# A nanobody against a Streptomyces RelE/ParE family toxin

The target was a RelE/ParE family toxin from a Streptomyces type II toxin-antitoxin system, possibly a single domain of it: MNDQQAPDPEWAWEYGAEPDWVVGDLPKEGRAAAEEVARELVVLASLGQDPGEGADVTNPQGLRVIAIGSLMVWYQVIDYRKRVYVQRVTWLG

The starting binder was a nanobody of 113 residues: QVQLQESGGGLVQPGGSLRLSCAASGTTVSSYLMGWYRQAPGKERELVASIFSGGFTYYAESVEGRFTISRDNVKNTLYLQMNSLKPEDTAMYYCRDYKNKSWGQGTQVTVSS

Structure prediction before any mutation:
Amino acid sequence: MNDQQAPDPEWAWEYGAEPDWVVGDLPKEGRAAAEEVARELVVLASLGQDPGEGADVTNPQGLRVIAIGSLMVWYQVIDYRKRVYVQRVTWLG
Amino acid sequence: QVQLQESGGGLVQPGGSLRLSCAASGTTVSSYLMGWYRQAPGKERELVASIFSGGFTYYAESVEGRFTISRDNVKNTLYLQMNSLKPEDTAMYYCRDYKNKSWGQGTQVTVSS
Repeated sequence: MNDQQAPDPEWAWEYGAEPDWVVGDLPKEGRAAAEEVARELVVLASLGQDPGEGADVTNPQGLRVIAIGSLMVWYQVIDYRKRVYVQRVTWLG
Repeated sequence: QVQLQESGGGLVQPGGSLRLSCAASGTTVSSYLMGWYRQAPGKERELVASIFSGGFTYYAESVEGRFTISRDNVKNTLYLQMNSLKPEDTAMYYCRDYKNKSWGQGTQVTVSS
């Protein structure tokens, strides 16, 4: 049984700037973790869900943040482009 | 080859609690995004809760504060703890493995006096 919640295959993620500027200072494990978070955010975004905090509700395309373990990821969900843009990543561990 | 088996549903009074389980084989519950969905009669299946590979949890607004998603990597099982149940939570609940695009068969939750 297929459902109405299937991911939209046009959704994807990108770095919002040159990858080396966003994640170049992270160890391999940190970069791999950030990119896995990005892929998981794409799945939720394609279903109309955005788990992050931040951004004024009057600007729904604003910057969001999600913290998982040693990682903080700042991102934007741009619905009309069907993209999640990863703008900043901090590795705390 | 992936199998997801939900259990733990049943009939419960408003205000009650249930814990749903999703036993997985052919996949690892901690390796990728997993979720719980529900579908009430005449309605579309909707996302209830998700858990990221890194452990971050996300909930539909209608259940936040009442439901808790978790997993046990040793038992390879995903859980949904449902507290303060309401009649509108009545639905068939499904486990979702996003990596393999797999669903379980569902477990019925009925909240009624």

Residues are numbered sequentially along each chain, not by an antibody scheme. All structures and effects below were computed rather than measured, and real binding may differ.

## The site

The site centred on a helical stretch of the target, where acidic E36 and E40 lay among hydrophobic V37, L41, V43 and L44. Strand residues I66 and I68 extended the nonpolar surface, with the Q49–P51 loop alongside.

In the starting nanobody, CDR1 residues Y32 and L33 rested against the helix. In CDR2, F52 bridged helix and strand, S53 hydrogen-bonded to the target's E40, F56 covered the strand isoleucines, and Y58 met the loop. From CDR3, Y98 touched the target's V43, while framework residues reached the loop and the target's N-terminus. Each mutant was made from the baseline, the best design up to that point, and compared with it.

## Y98L

Y98L was predicted to impair binding. The binder's tyrosine had lain against the target's V43, and with leucine the model could not place the nanobody reliably. The smaller side chain may have covered this spot less well in the starting design, which remained the baseline.

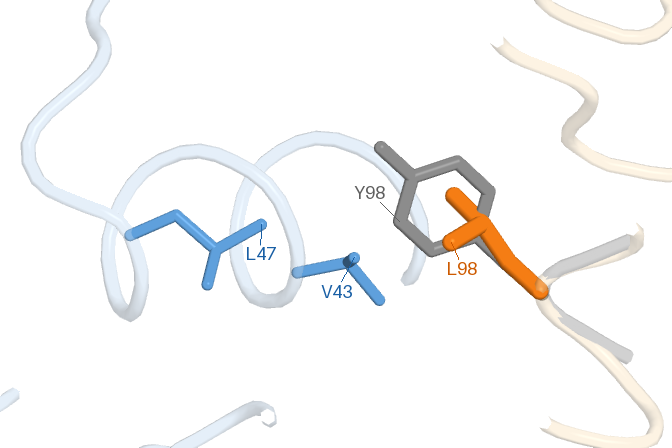
Y98L, overlaid on the earlier pose near the target's V43 and L47, with the old side chain gray, the new one orange and target residues blue. These views use one predicted model apiece and draw its polar contacts as dashes; the description keeps to bonds found in a majority of the models.

## R96K

R96K came out behind in the prediction. This CDR3 arginine had only grazed the target's P7, yet the mutant had no dependable binding geometry. Lysine kept the positive charge, and so faint a contact did not explain the loss.

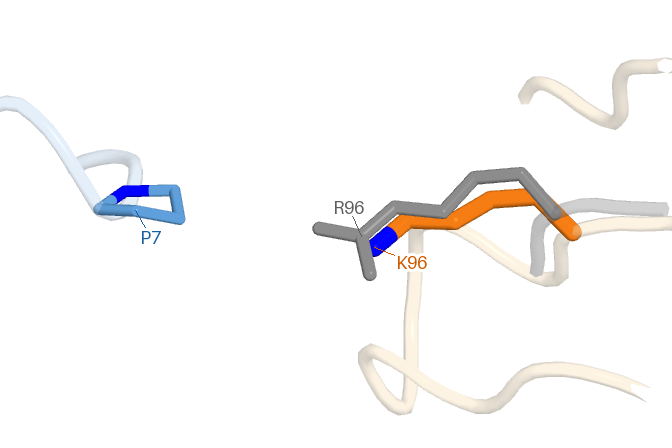
R96K beside the target's P7.

## Y32F, F52L and Y58W

Together, Y32F, F52L and Y58W were predicted to be deleterious, and the modelled complex became uncertain. The binder's Y32 had rested on the target's E36 and E40, F52 had filled the surface between helix and strand, and Y58 had hydrogen-bonded to the target's Q49. The edits removed both tyrosine hydroxyls and the central aromatic ring, so no single one could be blamed.

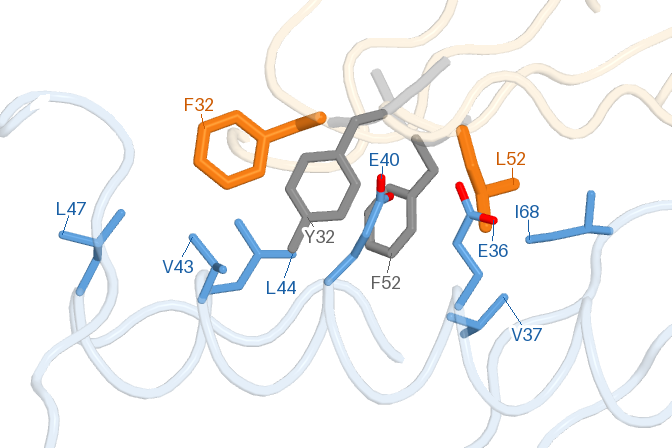
F52L and Y32F with target residues including E36, E40, L44 and I68.

## Y32K, Y58P and Y98A

The mutant carrying Y32K, Y58P and Y98A was less likely to bind, by the model, which settled on no clear placement. Lysine might have suited the target's glutamates, but alanine offered little to its V43. Proline could neither keep the hydrogen bond to the target's Q49 nor cover the loop as tyrosine had. Any of these changes could have contributed.

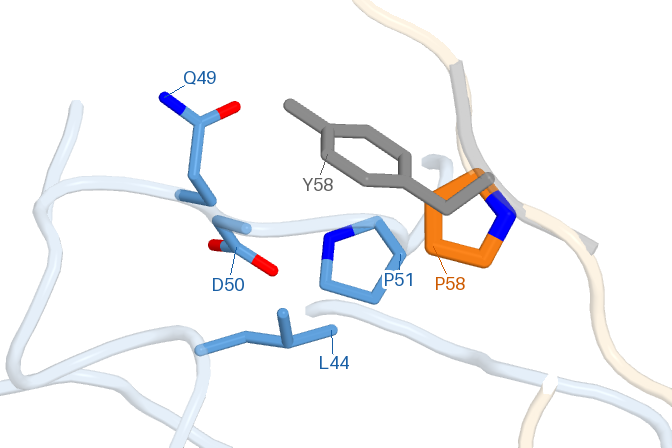
Y58P, overlaid on the earlier pose by the target's L44, Q49, D50 and P51.

## S31R, T57K and N100Y

S31R, T57K and N100Y were jointly predicted to diminish binding. The binder's S31 had brushed the target's E36, while T57 and N100 had no lasting partners. All the replacements were larger, and the mutant could not be positioned with confidence, but the old contacts gave no reason why.

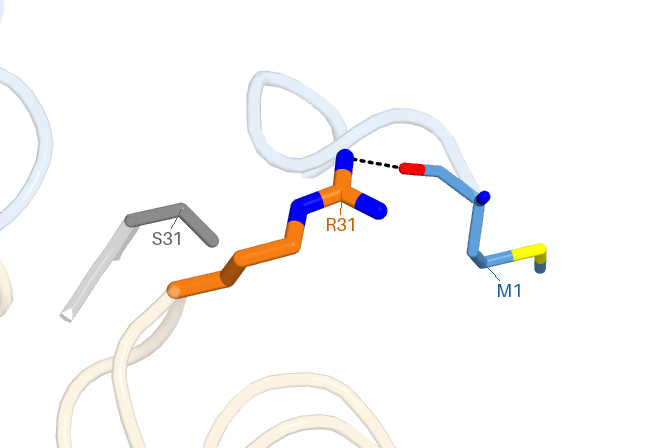
S31R near the target's M1.

## K101D

K101D was predicted to improve binding and became the baseline. The CDR3 lysine had made no consistent contact, and the aspartate only skimmed the target's A6. That seemed too little to explain the gain. Reversing the charge may instead have changed how CDR3 sat near the target's N-terminus.

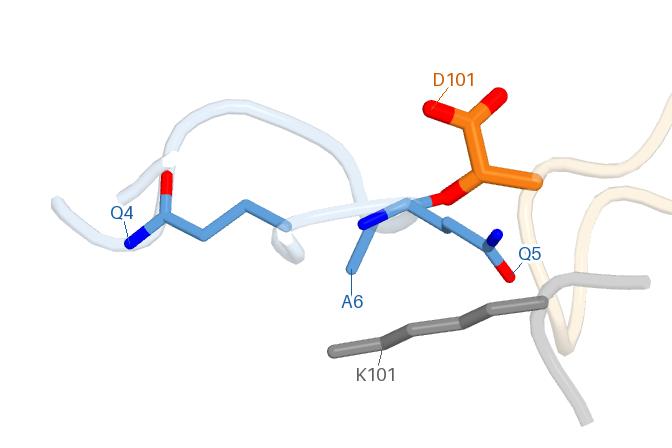
K101D beside the target's Q4, Q5 and A6.

## G54R, Y98L and K99R

Adding G54R, Y98L and K99R was predicted to be beneficial, and all were carried forward. In CDR2, glycine's marginal contact with the target's I68 gave way to an arginine lying against the target's A33. L98 kept the contact with the target's V43, and R99, like the lysine before it, had no stable partner.

The added reach at position 54 was a plausible source of the gain, although this mutant did not isolate it. Y98L had fared worse alone, so either its cost depended on the surrounding sequence or the other edits outweighed it.

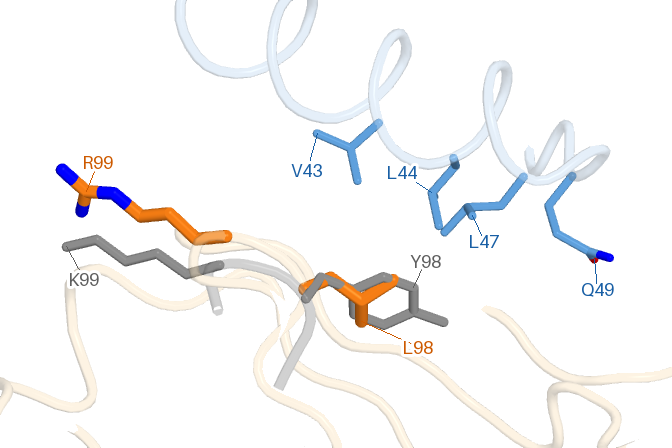
Y98L and K99R near the target's V43, L44, L47 and Q49.

## F56L

F56L was predicted to impair binding severely. The binder's phenylalanine had covered the target's I66 and I68, and leucine left no reliable model of the complex. Since both side chains are hydrophobic, the strand probably required the breadth or flatness of the ring as well.

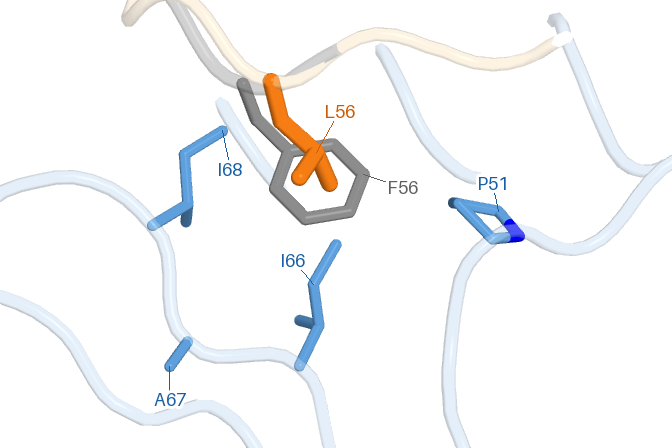
F56L by the target's P51, I66, A67 and I68.

## F52N

With F52N, the nanobody was far less likely to bind, by the model, and its placement became uncertain. F52 had sat against the target's E40, L41, L44, P51 and I66. A small polar amide would fill this largely nonpolar hollow poorly and would lose water without finding good hydrogen-bond partners.

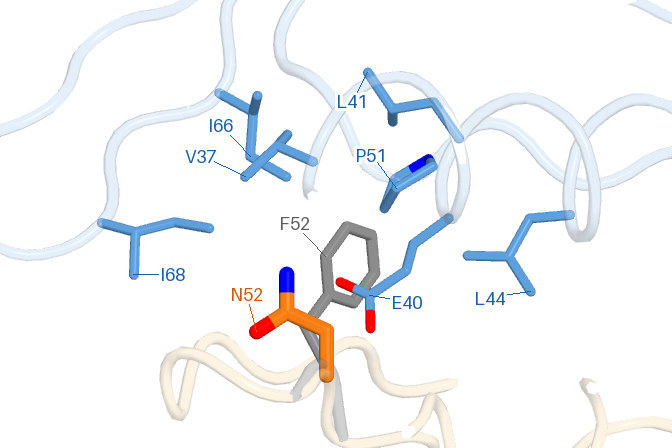
F52N, overlaid on the earlier pose among target residues including E40, L41, L44, P51 and I66.

## T57K

On its own, T57K was predicted to be neutral and was not kept. Neither threonine nor lysine engaged the target, although the binder's neighbouring F56 and Y58 did. This suggested that the other edits had caused the earlier loss with S31R and N100Y, though the baseline had since changed.

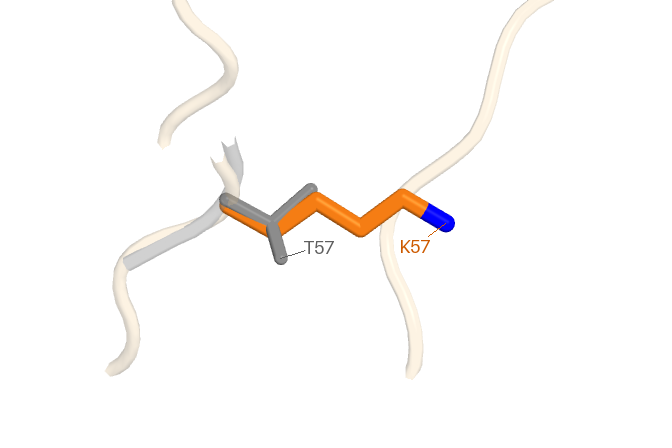
T57K, with no target residue close enough to be drawn.

## L33D

L33D came out far behind in the prediction, without a trustworthy binding arrangement. The binder's leucine had nestled against the target's E40, V43 and L44. Aspartate removed nonpolar surface and would have put a negative charge beside E40, both probably costly.

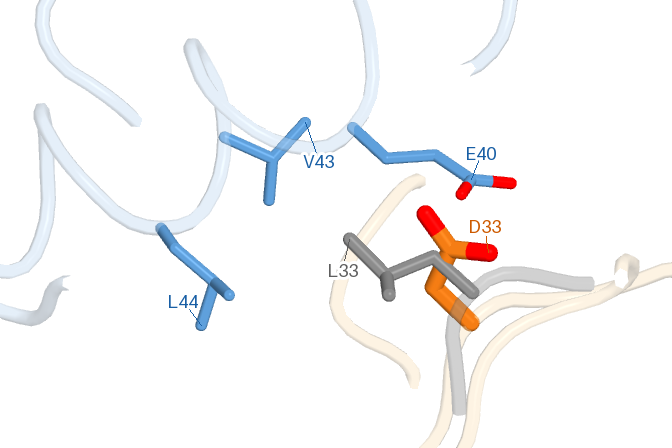
L33D facing the target's E40, V43 and L44.

## L33R

L33R was predicted to be strongly deleterious. Arginine could in principle have paired with the target's E40, but no convincing complex emerged. With both charges disfavoured, the leucine's hydrophobic fit against the target's V43 and L44 appeared to be what mattered.

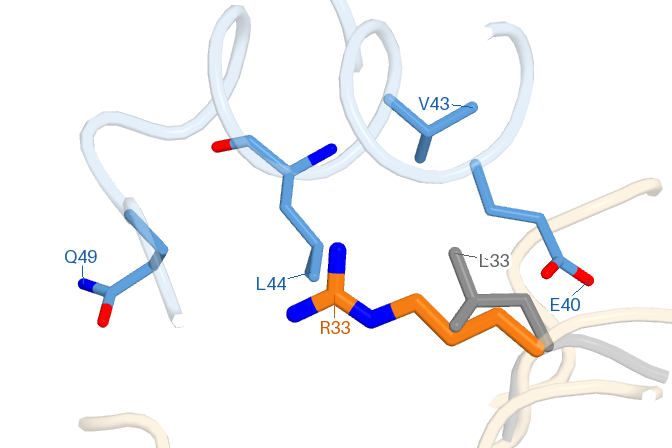
L33R, overlaid on the earlier pose near the target's E40, V43, L44 and Q49.

## F52H

The model predicted that F52H would diminish binding sharply, and it could not dock the mutant with confidence. Histidine retained a flat ring, but one smaller and more polar than phenylalanine's. Aromaticity alone seemed insufficient against the target's L41, L44 and I66.

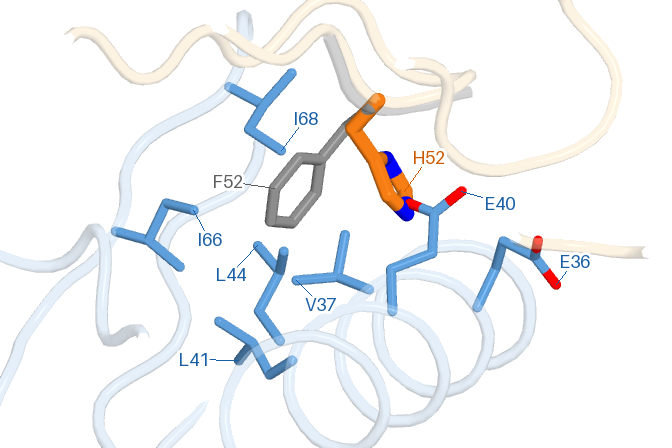
F52H, overlaid on the earlier pose among target residues including E40, L41, L44 and I66.

## L33Q

L33Q made binding much less likely, by the model, and left the complex poorly defined. Glutamine is uncharged and near leucine in size, yet it fell far behind, as aspartate and arginine had. Polarity against the target's V43 and L44 was the likely common problem.

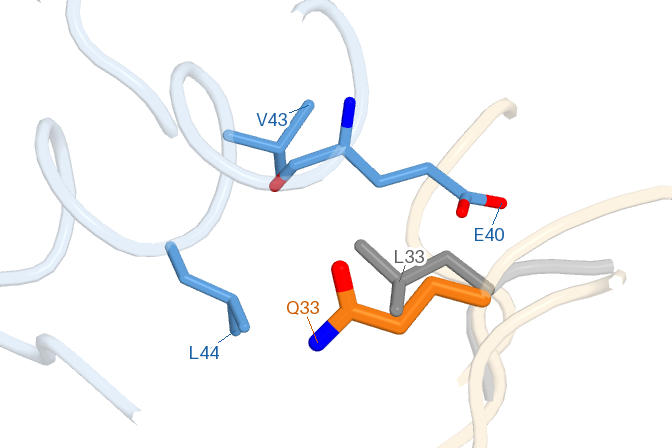
L33Q, overlaid on the earlier pose by the target's E40, V43 and L44.

## Y32T

Y32T was predicted to boost binding and became the baseline. By this stage the CDR1 tyrosine only grazed the target's E40, as did the threonine. The contacts changed instead in CDR3: L98 left the target's V43, while R99 settled against the target's E40 and formed a salt bridge with it, despite approaching the target's positively charged R39. Removing the bulky ring may have given the arginine room to reach the acid.

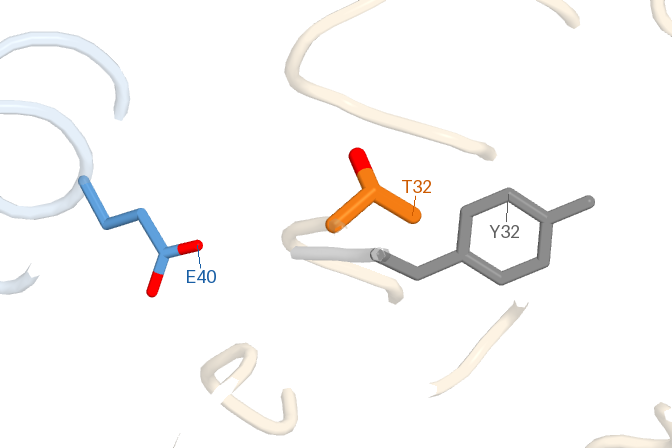
Y32T beside the target's E40.

## R54S

R54S was predicted to impair binding greatly and was discarded. The binder's arginine had lain against the target's A33, whereas serine made only a faint contact with the target's I68. The binder's L33 and R99 also lost their hold on the target's E40, including R99's salt bridge. The long side chain at position 54 thus seemed to steady the wider interface.

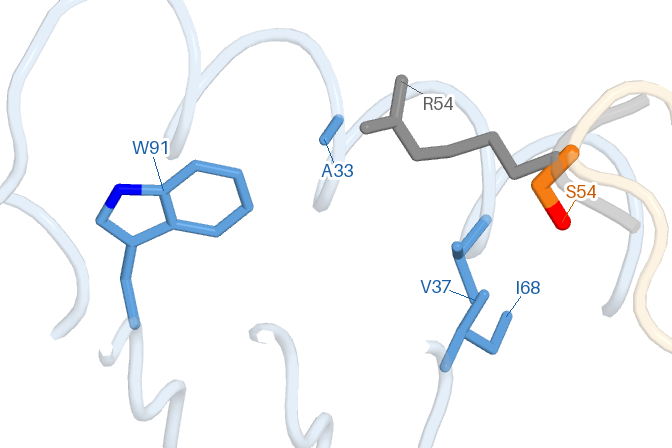
R54S with the target's A33, V37, I68 and W91.

## The final design

The best design carried Y32T, G54R, Y98L, K99R and K101D: QVQLQESGGGLVQPGGSLRLSCAASGTTVSSTLMGWYRQAPGKERELVASIFSRGFTYYAESVEGRFTISRDNVKNTLYLQMNSLKPEDTAMYYCRDLRNDSWGQGTQVTVSS

It came out far ahead of the start in the prediction, with a confidently modelled interface. The binder's S53 and R99 each engaged both E36 and E40 of the target, and D101 rested on the target's P7.

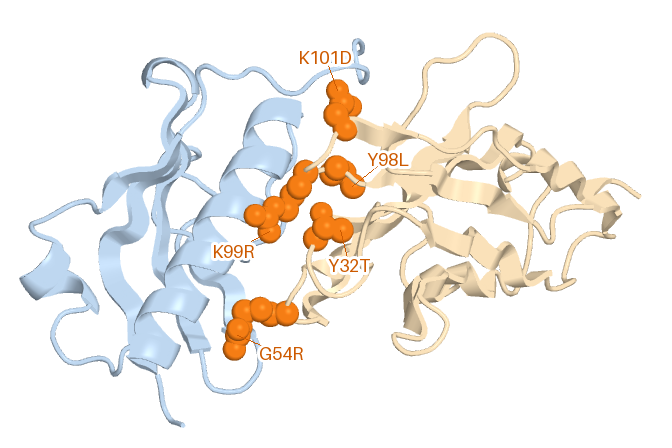
The final complex, with the target pale blue, the binder pale orange and side chains that differ from the start as orange spheres.

## What the target wants

The predictions favoured a hydrophobic centre on the binder: leucine at 33 against the target's V43 and L44, phenylalanine at 52 between helix and strand, and phenylalanine at 56 over the target's I66 and I68. Around it, they favoured arginine at 54 reaching the target's A33, threonine over tyrosine at 32, and aspartate over lysine at 101.

The target's E36 and E40 were met by the binder's S53 and R99, and its Q49 by the hydroxyl of Y58, although these binder positions were never edited alone. Position 57 accepted lysine without benefit, and the effect of leucine at 98 remained uncertain.

The changes to avoid, by the model, were polar or charged side chains at 33 and 52, a smaller aliphatic residue at 56, serine at 54 and lysine at 96. Positive charge appeared useful where it could reach the target's glutamates from the rim, but it did not substitute for hydrophobic contact in the centre.